# Designing a minibinder against an SRPBCC family protein

The target was an SRPBCC family protein from an Acidimicrobiales bacterium.

Target sequence: MPDQIVVERSQHISAAPADVFAHVVDLTKWGQWSPWDSKDPNMQKTFTGDAGTVGSGYSWVGNRNVGEGRMTITDVDAPNRVTIDLEFLKPFKDHSVSELSVAQSGDGSQVTWKMITENTLMKKFMGIFKSLDKMVGPDFEKGLAGLKRITEA

Starting binder sequence: VEALRRFFEEALRAYREFFDFYNGGGNAPNVSPEEYRERKRDYREDVRAARRRYRALVRELRR

Predicted starting complex, target first:
């Protein structure tokens, strides 16, 4: 049983890396492309700190389809990578680290969304690590498709 | 035995909440009916395997 579970998806986007990264590093812009915003249009959102900087954050409280949690930017390597600490509080407590990477690829960008979480004793006992990829990965694909749509427009 | 039982019950509850969170609370509005059925089958198999592990551990503790 691995000690960590990794979910990773990539998407090619026909836009310059800096333009793509601007939508990723600024948590106030995630509602424009994130797959979860449409799951609760009445979700309460709180933003803290200076957008796009280390220490900036985003907290949400919504229905059971989006839950309750917060994100904090812990590292920025502009225009190529942002690292985000994610803490879920509801429906279940969980912690993960998300890394969104943007690399030059031809005349556009290759964007990778990677999530790493601990394979806790409960997760190991239930054997959910392959199910996690299958359930979370499509949301990452949908979000990356949304990011493509808004940046290529 | 009691601590193990509580752990197992908490694990089952957590996995159900996880499954419902990602699959639209049983209505599966976020996935196709075919994809939902596949995910539900995998979920049920995971629960059965975990229950077998739980029962085996109970037998070990009763020695």
């Amino acid at each position: 049983m691995p000690d960590q579970i990794v979910v990773e998806r990539s998407q090619h986007i026909s836009a310059a890396p800096a333009d793509v990264f601007a939508h990723v590093v600024d948590l106030t812009k995630w509602g424009q492309w994130s797959p979860w915003d449409s799951k609760d249009p009445n979700m309460q959102k709180t933003f803290t700190g200076d957008a796009g900087t280390v220490g900036s954050g985003y907290s949400w409280v919504g229905n059971r389809n989006v839950g309750e949690g917060r994100m904090t930017i812990t590292d920025v390597d502009a225009p190529n990578r942002v690292t985000i600490d994610l803490e879920f509080l509801k429906p279940f407590k969980d912690h993960s680290v998300s890394e969104l990477s943007v690399a030059q690829s031809g005349d556009g960008s290759q964007v990778t969304w990677k999530m790493i979480t601990e394979n806790t004793l409960m997760k190991k006992f239930m054997g959910i690590f392959k199910s996690l990829d299958k359930m979370v990965g499509p949301d990452f694909e949908k979000g990356l498709a949304g990011l493509k749509r808004i940046t290529e427009a | 035995v009691e601590a193990l039982r509580r752990f197992f019950e908490e694990a089952l509850r957590a996995y159900r909440e996880f499954f419902d969170f990602y699959n639209g609370g049983g209505n599966a509005p976020n996935v196709s009916p075919e994809e939902y059925r596949e995910r539900k089958r995998d979920y049920r198999e995971d629960v059965r395997a975990a229950r077998r592990r739980y029962r085996a551990l109970v037998r070990e503790l009763r020695r």

Every effect reported here rests on a predicted complex, so structures and outcomes alike were computed, not measured.

## The binding faces of the two helices

Design 1 introduced A50W into the binder's second helix, where the alanine had rested against target F125 and M126. Predicted affinity fell sharply relative to the starting design. The binder could no longer be placed reliably on the target, probably because an indole ring was too large for a space that had held a methyl group.

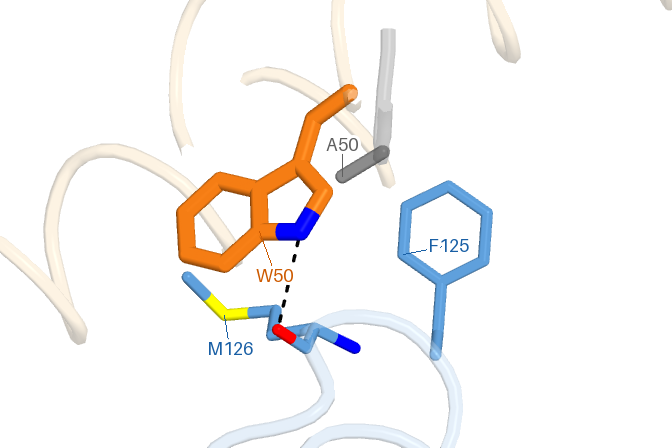
A50W beside target F125 and M126, with the old side chain in gray, the new one in orange and target residues in blue. These views use one predicted model apiece and draw its polar contacts as dashes; a bond that most other predictions lack is treated as absent in the text.

Design 2 combined F7Y/A11G/F18M in helix 1. F7 had touched target L121, M122 and F125, A11 had touched M122 and M126, and F18 had met F92, L132 and M135. The design came out behind in the prediction. Y7 kept its neighbors and added hydrogen bonds to the target backbone, G11 made little contact, and M18 exchanged L132 for I128. Binder A50 also lost F125. Any of the three mutations could have been responsible.

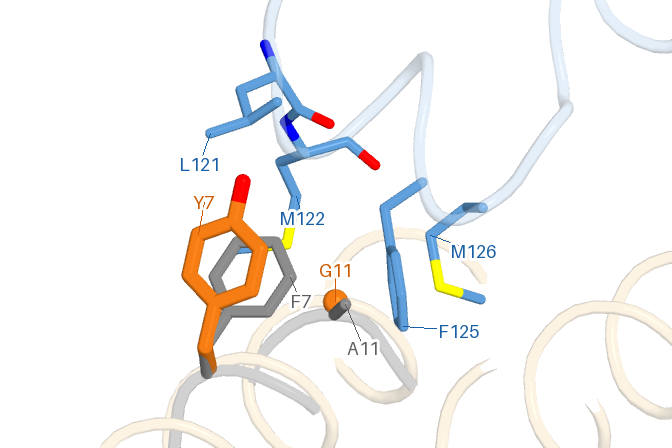
F7Y and A11G with target L121, M122, F125 and M126.

Design 3 made the single mutation F21Q, replacing a ring that lay among target N65, V66, F88, P91 and F92. Predicted affinity decreased. The glutamine still touched N65 and hydrogen-bonded to the V66 backbone, but it lost F88, P91 and F92. A polar amide was probably a poor substitute for a phenyl ring against those nonpolar side chains.

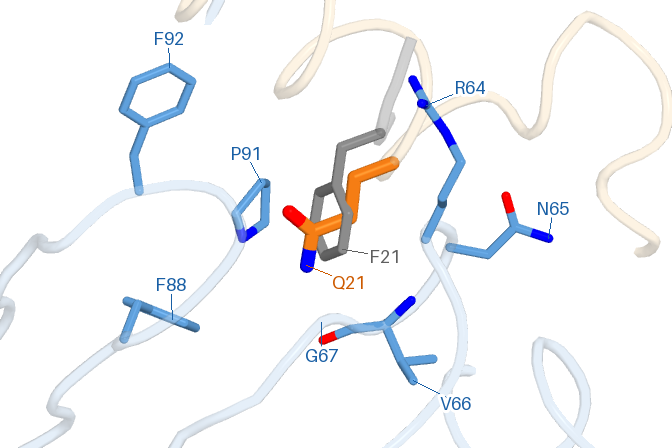
F21Q among target N65, V66, F88, P91 and F92.

In design 4, R39F/D46T altered helix 2. Binder R39 had hydrogen-bonded to the backbone of target K134 and touched M135, while D46 had hydrogen-bonded to target S131. Predicted affinity fell. F39 lay against K134 and M135 without the hydrogen bond, and T46 kept the bond to S131. The contacts did not show which mutation was costly.

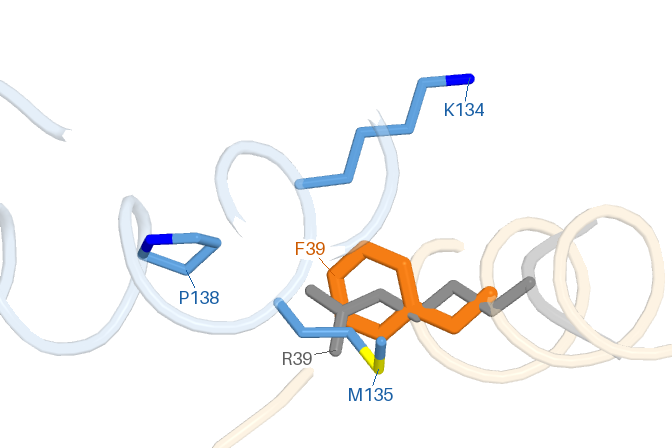
R39F near target K134, M135 and P138.

Design 5 reversed a charge with R53E. The arginine had both lain against target F125 and hydrogen-bonded to its backbone. This design came out far behind in the prediction, with no dependable binding geometry. Glutamate cannot donate a hydrogen bond to a backbone carbonyl, and its negative charge is poorly suited to an aromatic face, so it probably filled neither role.

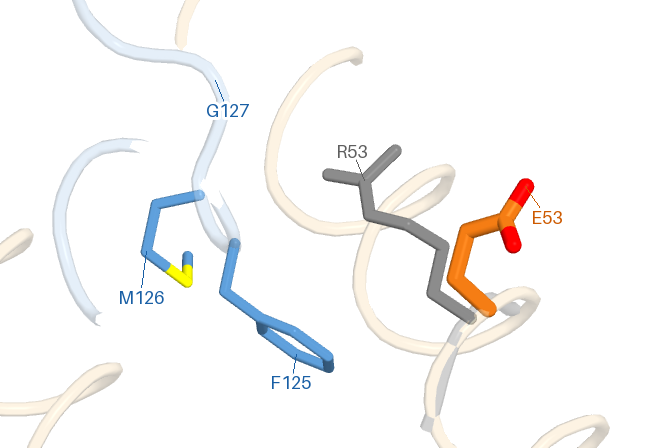
R53E laid onto the earlier design's pose, beside target F125, M126 and G127.

## Helix 1 and the connecting loop

Design 6 paired E17A/F18M. Binder E17 had only grazed target P91 and F92, whereas F18 had contacted F92, L132 and M135. Predicted affinity rose, and this became the best design so far. A17 now sat against F92, and M18 touched F92 and I128. Removing a carboxylate from beside a nonpolar patch may have helped, although its effect could not be separated from that of the methionine.

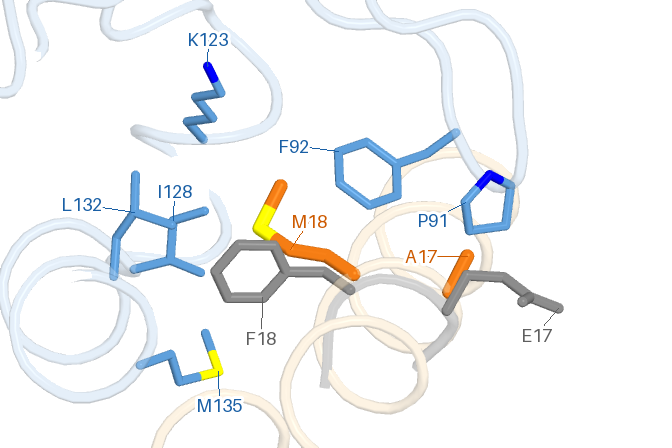
E17A and F18M with target P91, F92, I128, L132 and M135.

Building on design 6, design 7 added F7L/L12A/F21M. F7 had covered target L121, M122 and F125, L12 had touched M126, and F21 had occupied the patch around F88 and F92. Predicted affinity decreased. L7 retained only L121, A12 scarcely reached M126, and M21 lost V66. Binder A50 and L57 also parted from F125. The combined loss of nonpolar contact was the likely cause.

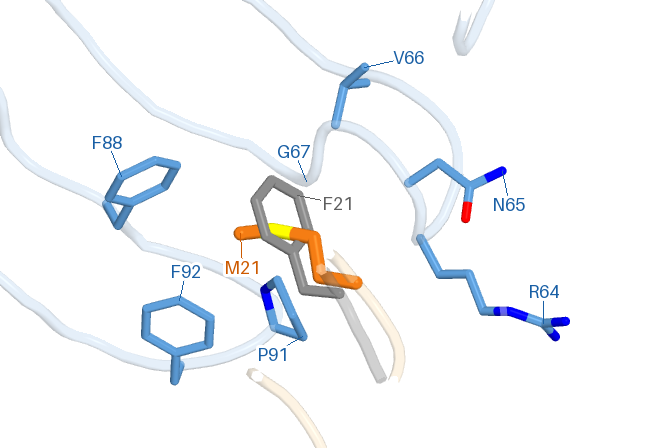
F21M with target N65, V66, F88, P91 and F92.

Design 8 removed one hydroxyl group through Y15F, at a position that contacted target M126 and I128. It came out behind design 6 in the prediction. The phenylalanine touched the same two residues, so the contacts did not explain the difference. The tyrosine had hydrogen-bonded to target S131 in the starting design, which hinted at a polar role for the hydroxyl.

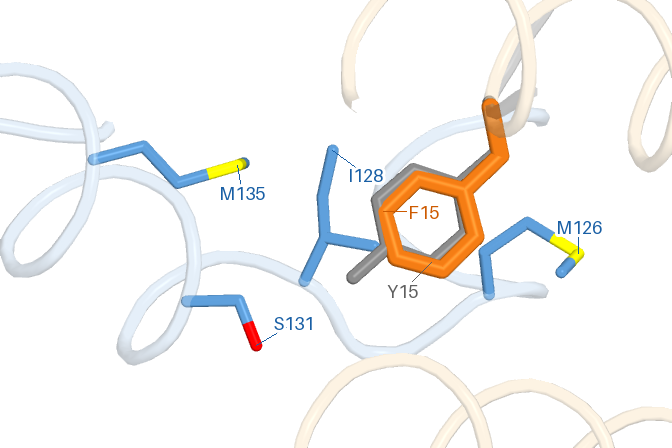
Y15F near target M126, I128, S131 and M135.

Design 9 carried N27D/N30D/Y54F. In the binder's loop, N27 had no consistent partner and N30 hydrogen-bonded to target D139 and K142. In helix 2, Y54 lay against target F125. Predicted affinity was essentially unchanged, and design 6 was retained. D27 and D30 formed salt bridges with target R64 and K142, respectively, and F54 stayed on F125. The new ion pairs may only have offset the lost hydrogen bonds and the cost of shedding water.

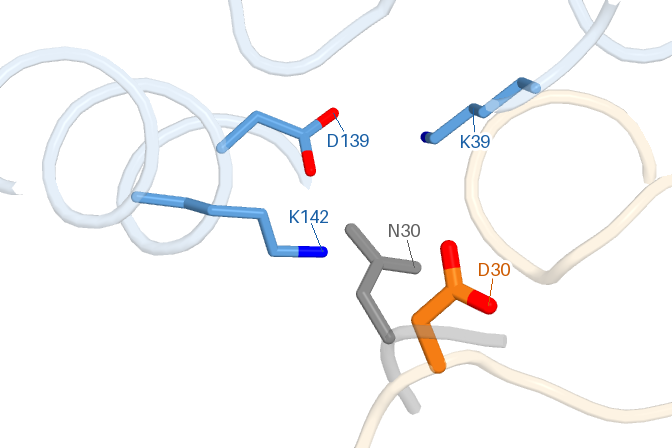
N30D with target K39, D139 and K142.

Design 10 tested N27D alone, again replacing the loop asparagine that lacked a steady target contact. Predicted affinity stayed about level, and the mutation was not kept. This time the aspartate merely brushed target R64 and N65, suggesting that the salt bridge in design 9 was not a dependable anchor.

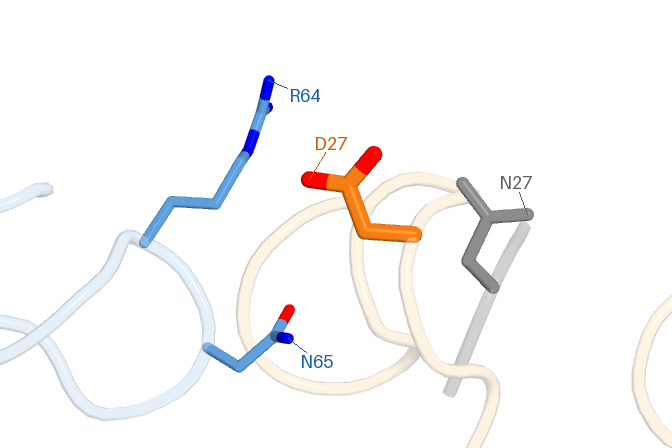
N27D near target R64 and N65.

Design 11 introduced F8L/M18Q. Binder F8 had touched target F125, and M18 had touched F92 and I128. Predicted affinity fell. L8 still reached F125, but binder Y54 and L57 no longer did, and Q18 exchanged I128 for M135. Either looser packing around F125 or an amide in nonpolar surroundings could have accounted for the result.

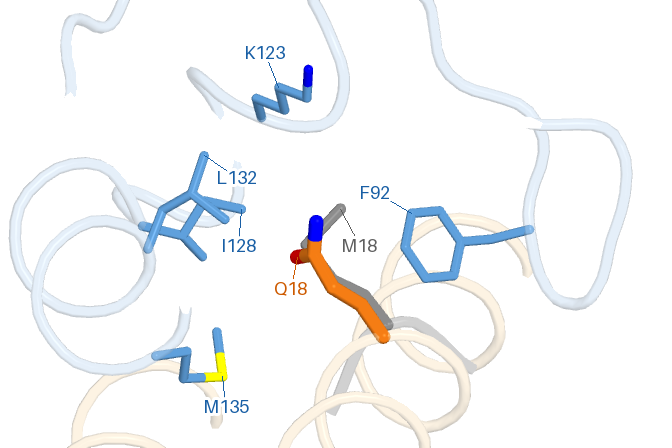
M18Q among target F92, I128, L132 and M135.

In design 12, A17W enlarged a side chain whose only target partner had been F92. Predicted affinity increased, making this the best design so far. The tryptophan spread across target N65, V66, F88, P91 and F92 and hydrogen-bonded to the backbone of R64. Binder E10 and R13 also gained contact with F92, while M18 lost it. An indole offers both a broad nonpolar face and a hydrogen-bond donor, which probably suited this partly polar patch.

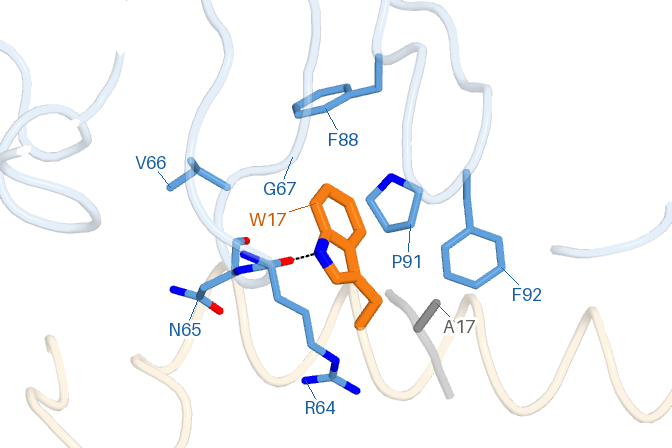
A17W with target R64, N65, V66, F88, P91 and F92.

## Around target M122, F125 and M126

Design 13 added A11Y/R39E to design 12. A11 had sat against target M122 and M126, while binder R39 had touched P138 and hydrogen-bonded to the K134 backbone. Predicted affinity fell steeply, and the model gave no trustworthy arrangement of the complex. The tyrosine may have crowded the two methionines, and the glutamate put a negative charge close to binder E38 and D42. Neither effect was isolated.

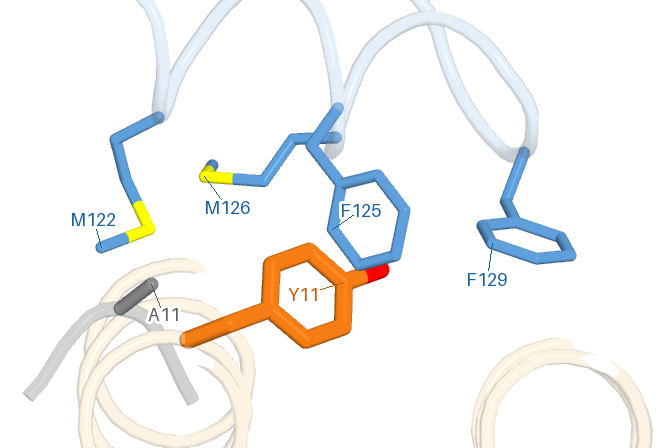
A11Y beside target M122, F125, M126 and F129.

Design 14 changed two neighbors with R53S/Y54L. Both original residues had contacted target F125, and R53 had also bonded to its backbone. The design came out far behind in the prediction, and its position on the target was uncertain. Serine was probably too short to do the arginine's work, consistent with design 5, although the loss of the ring at binder position 54 may have contributed.

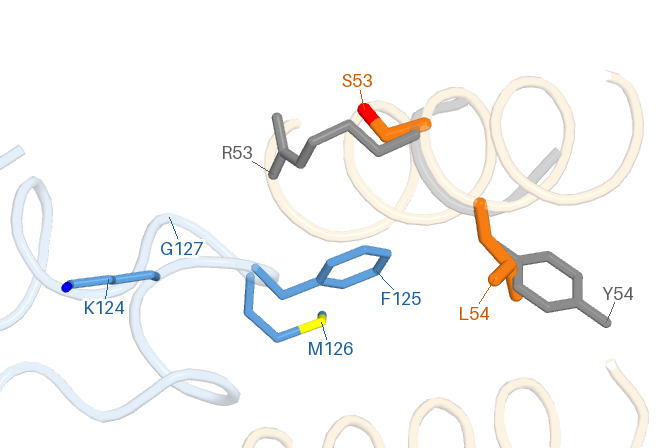
R53S and Y54L laid onto the earlier design's pose, near target K124, F125, M126 and G127.

Design 15 used A11G to remove the methyl group that touched target M122 and M126. Predicted affinity held roughly steady, so design 12 remained the best design so far. Glycine hardly touched either methionine, but binder F8 and L12 gained contact with M126, perhaps compensating. In hindsight, this made A11G a less likely cause of the decrease in design 2.

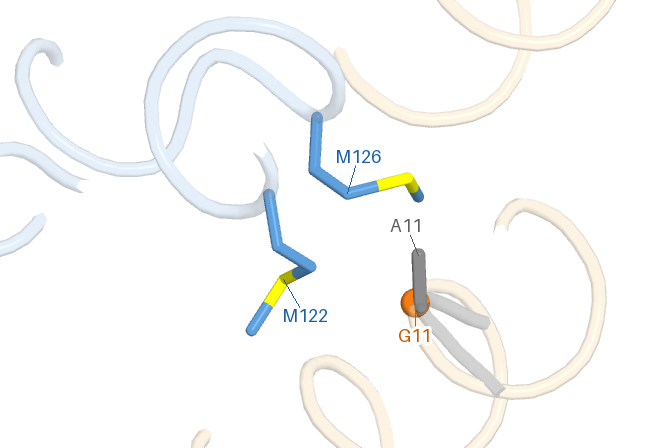
A11G next to target M122 and M126.

With F7M, design 16 replaced the ring that spanned target L121, M122 and F125. Predicted affinity decreased greatly. The methionine made no lasting contact with the target. Hydrophobicity alone was evidently insufficient here, and the flat, rigid shape of phenylalanine probably let it cover all three partners at once.

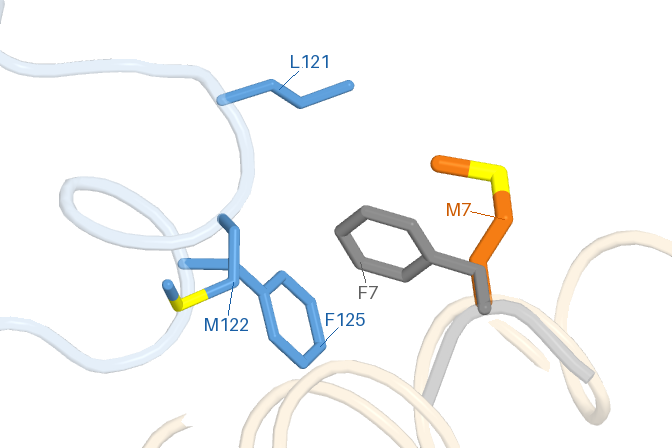
F7M with target L121, M122 and F125.

## Around target M135, F92 and G127

Design 17 combined F19Y/R39L/D46S. In design 12, F19 had only skimmed target M135, R39 had touched P138 and bonded to the K134 backbone, and D46 had bonded to S131. The design came out ahead in the prediction and became the best design so far. Y19 remained marginal, L39 settled against K134 and M135, and S46 lightly touched M126 and G127. Binder N23 gained a hydrogen bond to the M135 backbone, and F8 and L12 reached M126. The overall fit may have improved, but no single mutation could be credited. Nonpolar character at binder position 39 was not a sufficient explanation, since design 4 had also supplied it.

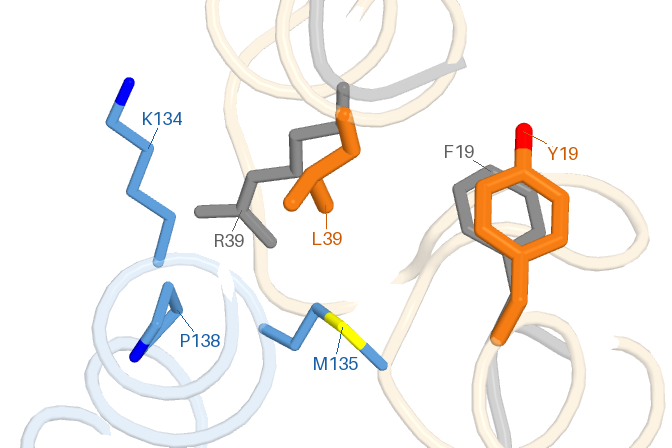
R39L and F19Y near target K134, M135 and P138.

Design 18 applied W17A to design 17, removing the indole that bonded to the target's R64 backbone and covered N65, V66, F88, P91 and F92. Predicted affinity fell. Alanine reached only P91 and F92, and binder E10, R13 and A14 all lost F92. Binder M18 and F21 picked up some of the vacated surface, apparently too little. This mirrored design 12 and supported a direct contribution from the tryptophan.

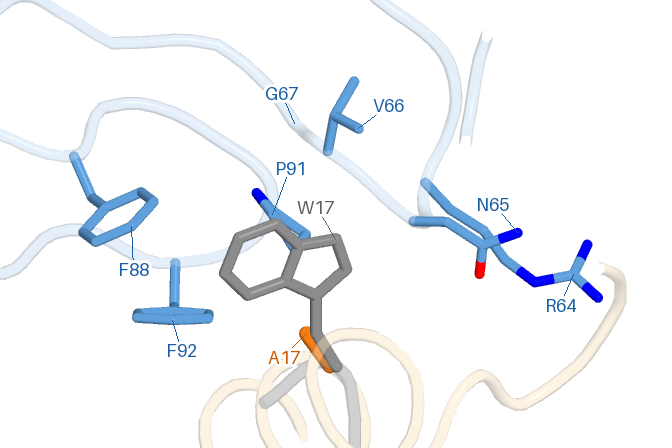
W17A among target R64, N65, V66, F88, P91 and F92.

Design 19 introduced F7M/N23L/S46H. F7 had contacted target L121, M122 and F125, N23 had hydrogen-bonded to D139 and the M135 backbone, and S46 had grazed M126 and G127. Predicted affinity fell by a wide margin. M7 barely reached L121, L23 touched M135 without either hydrogen bond, and H46 met G127 and I128, bonding to the G127 backbone. Given design 16, F7M alone could have explained the loss, leaving the other two effects unknown.

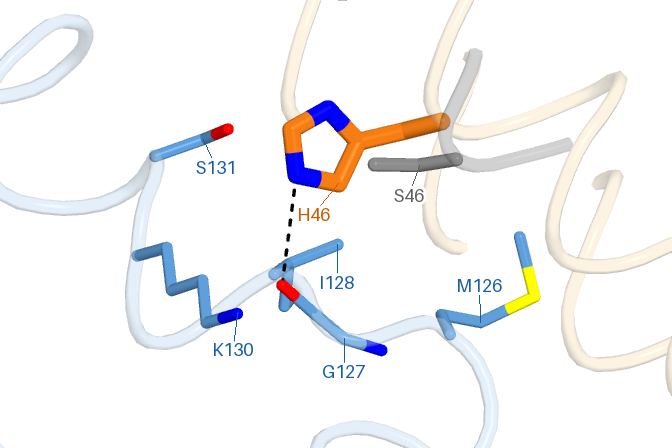
S46H near target M126, G127, I128 and S131.

## What this target wants from a binder

Design 17 was the best overall. It differed from the start by E17W/F18M/F19Y/R39L/D46S, had a confidently modelled interface and came out far ahead of the starting design in the prediction.

Final binder sequence: VEALRRFFEEALRAYRWMYDFYNGGGNAPNVSPEEYRELKRDYRESVRAARRRYRALVRELRR

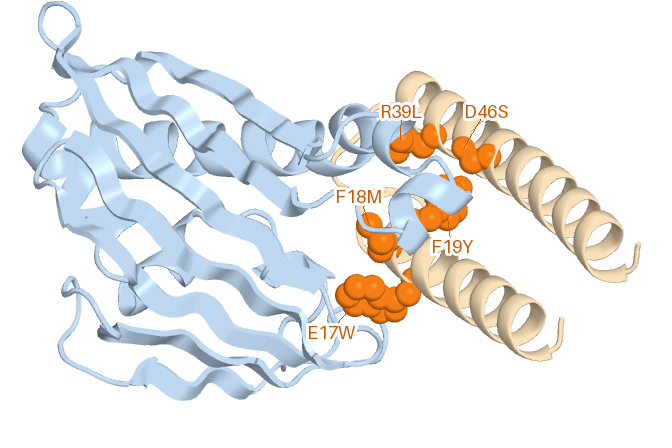
The whole final complex, with the target in pale blue, the binder in pale orange and side chains that differ from the start as orange spheres.

The predictions favored close coverage of two largely nonpolar target patches. At L121, M122, F125 and M126, they favored phenylalanine at binder position 7 and arginine at 53, with F8, Y54 and L57 also surrounding target F125. Tyrosine was preferred to phenylalanine at binder position 15. Alanine suited position 50, and either alanine or glycine served at 11.

At the target patch formed by V66, F88, P91 and F92, the predictions favored aromatic side chains: tryptophan at binder position 17, which also reached the R64 backbone, and phenylalanine at 21. Binder M18, Y19, L39 and S46 were compatible with the best predicted binding, but each arrived alongside other mutations. At the polar rim, binder E38 and D42 paired with target K134, although their importance was not tested.

The predictions argued against bulk at binder position 50 and possibly 11, methionine at 7, glutamate at 53, glutamine at 21 and a return to alanine at 17. Added negative charges in the binder's loop brought no net predicted benefit, and new hydrogen bonds did not rescue the designs that gave up close nonpolar packing.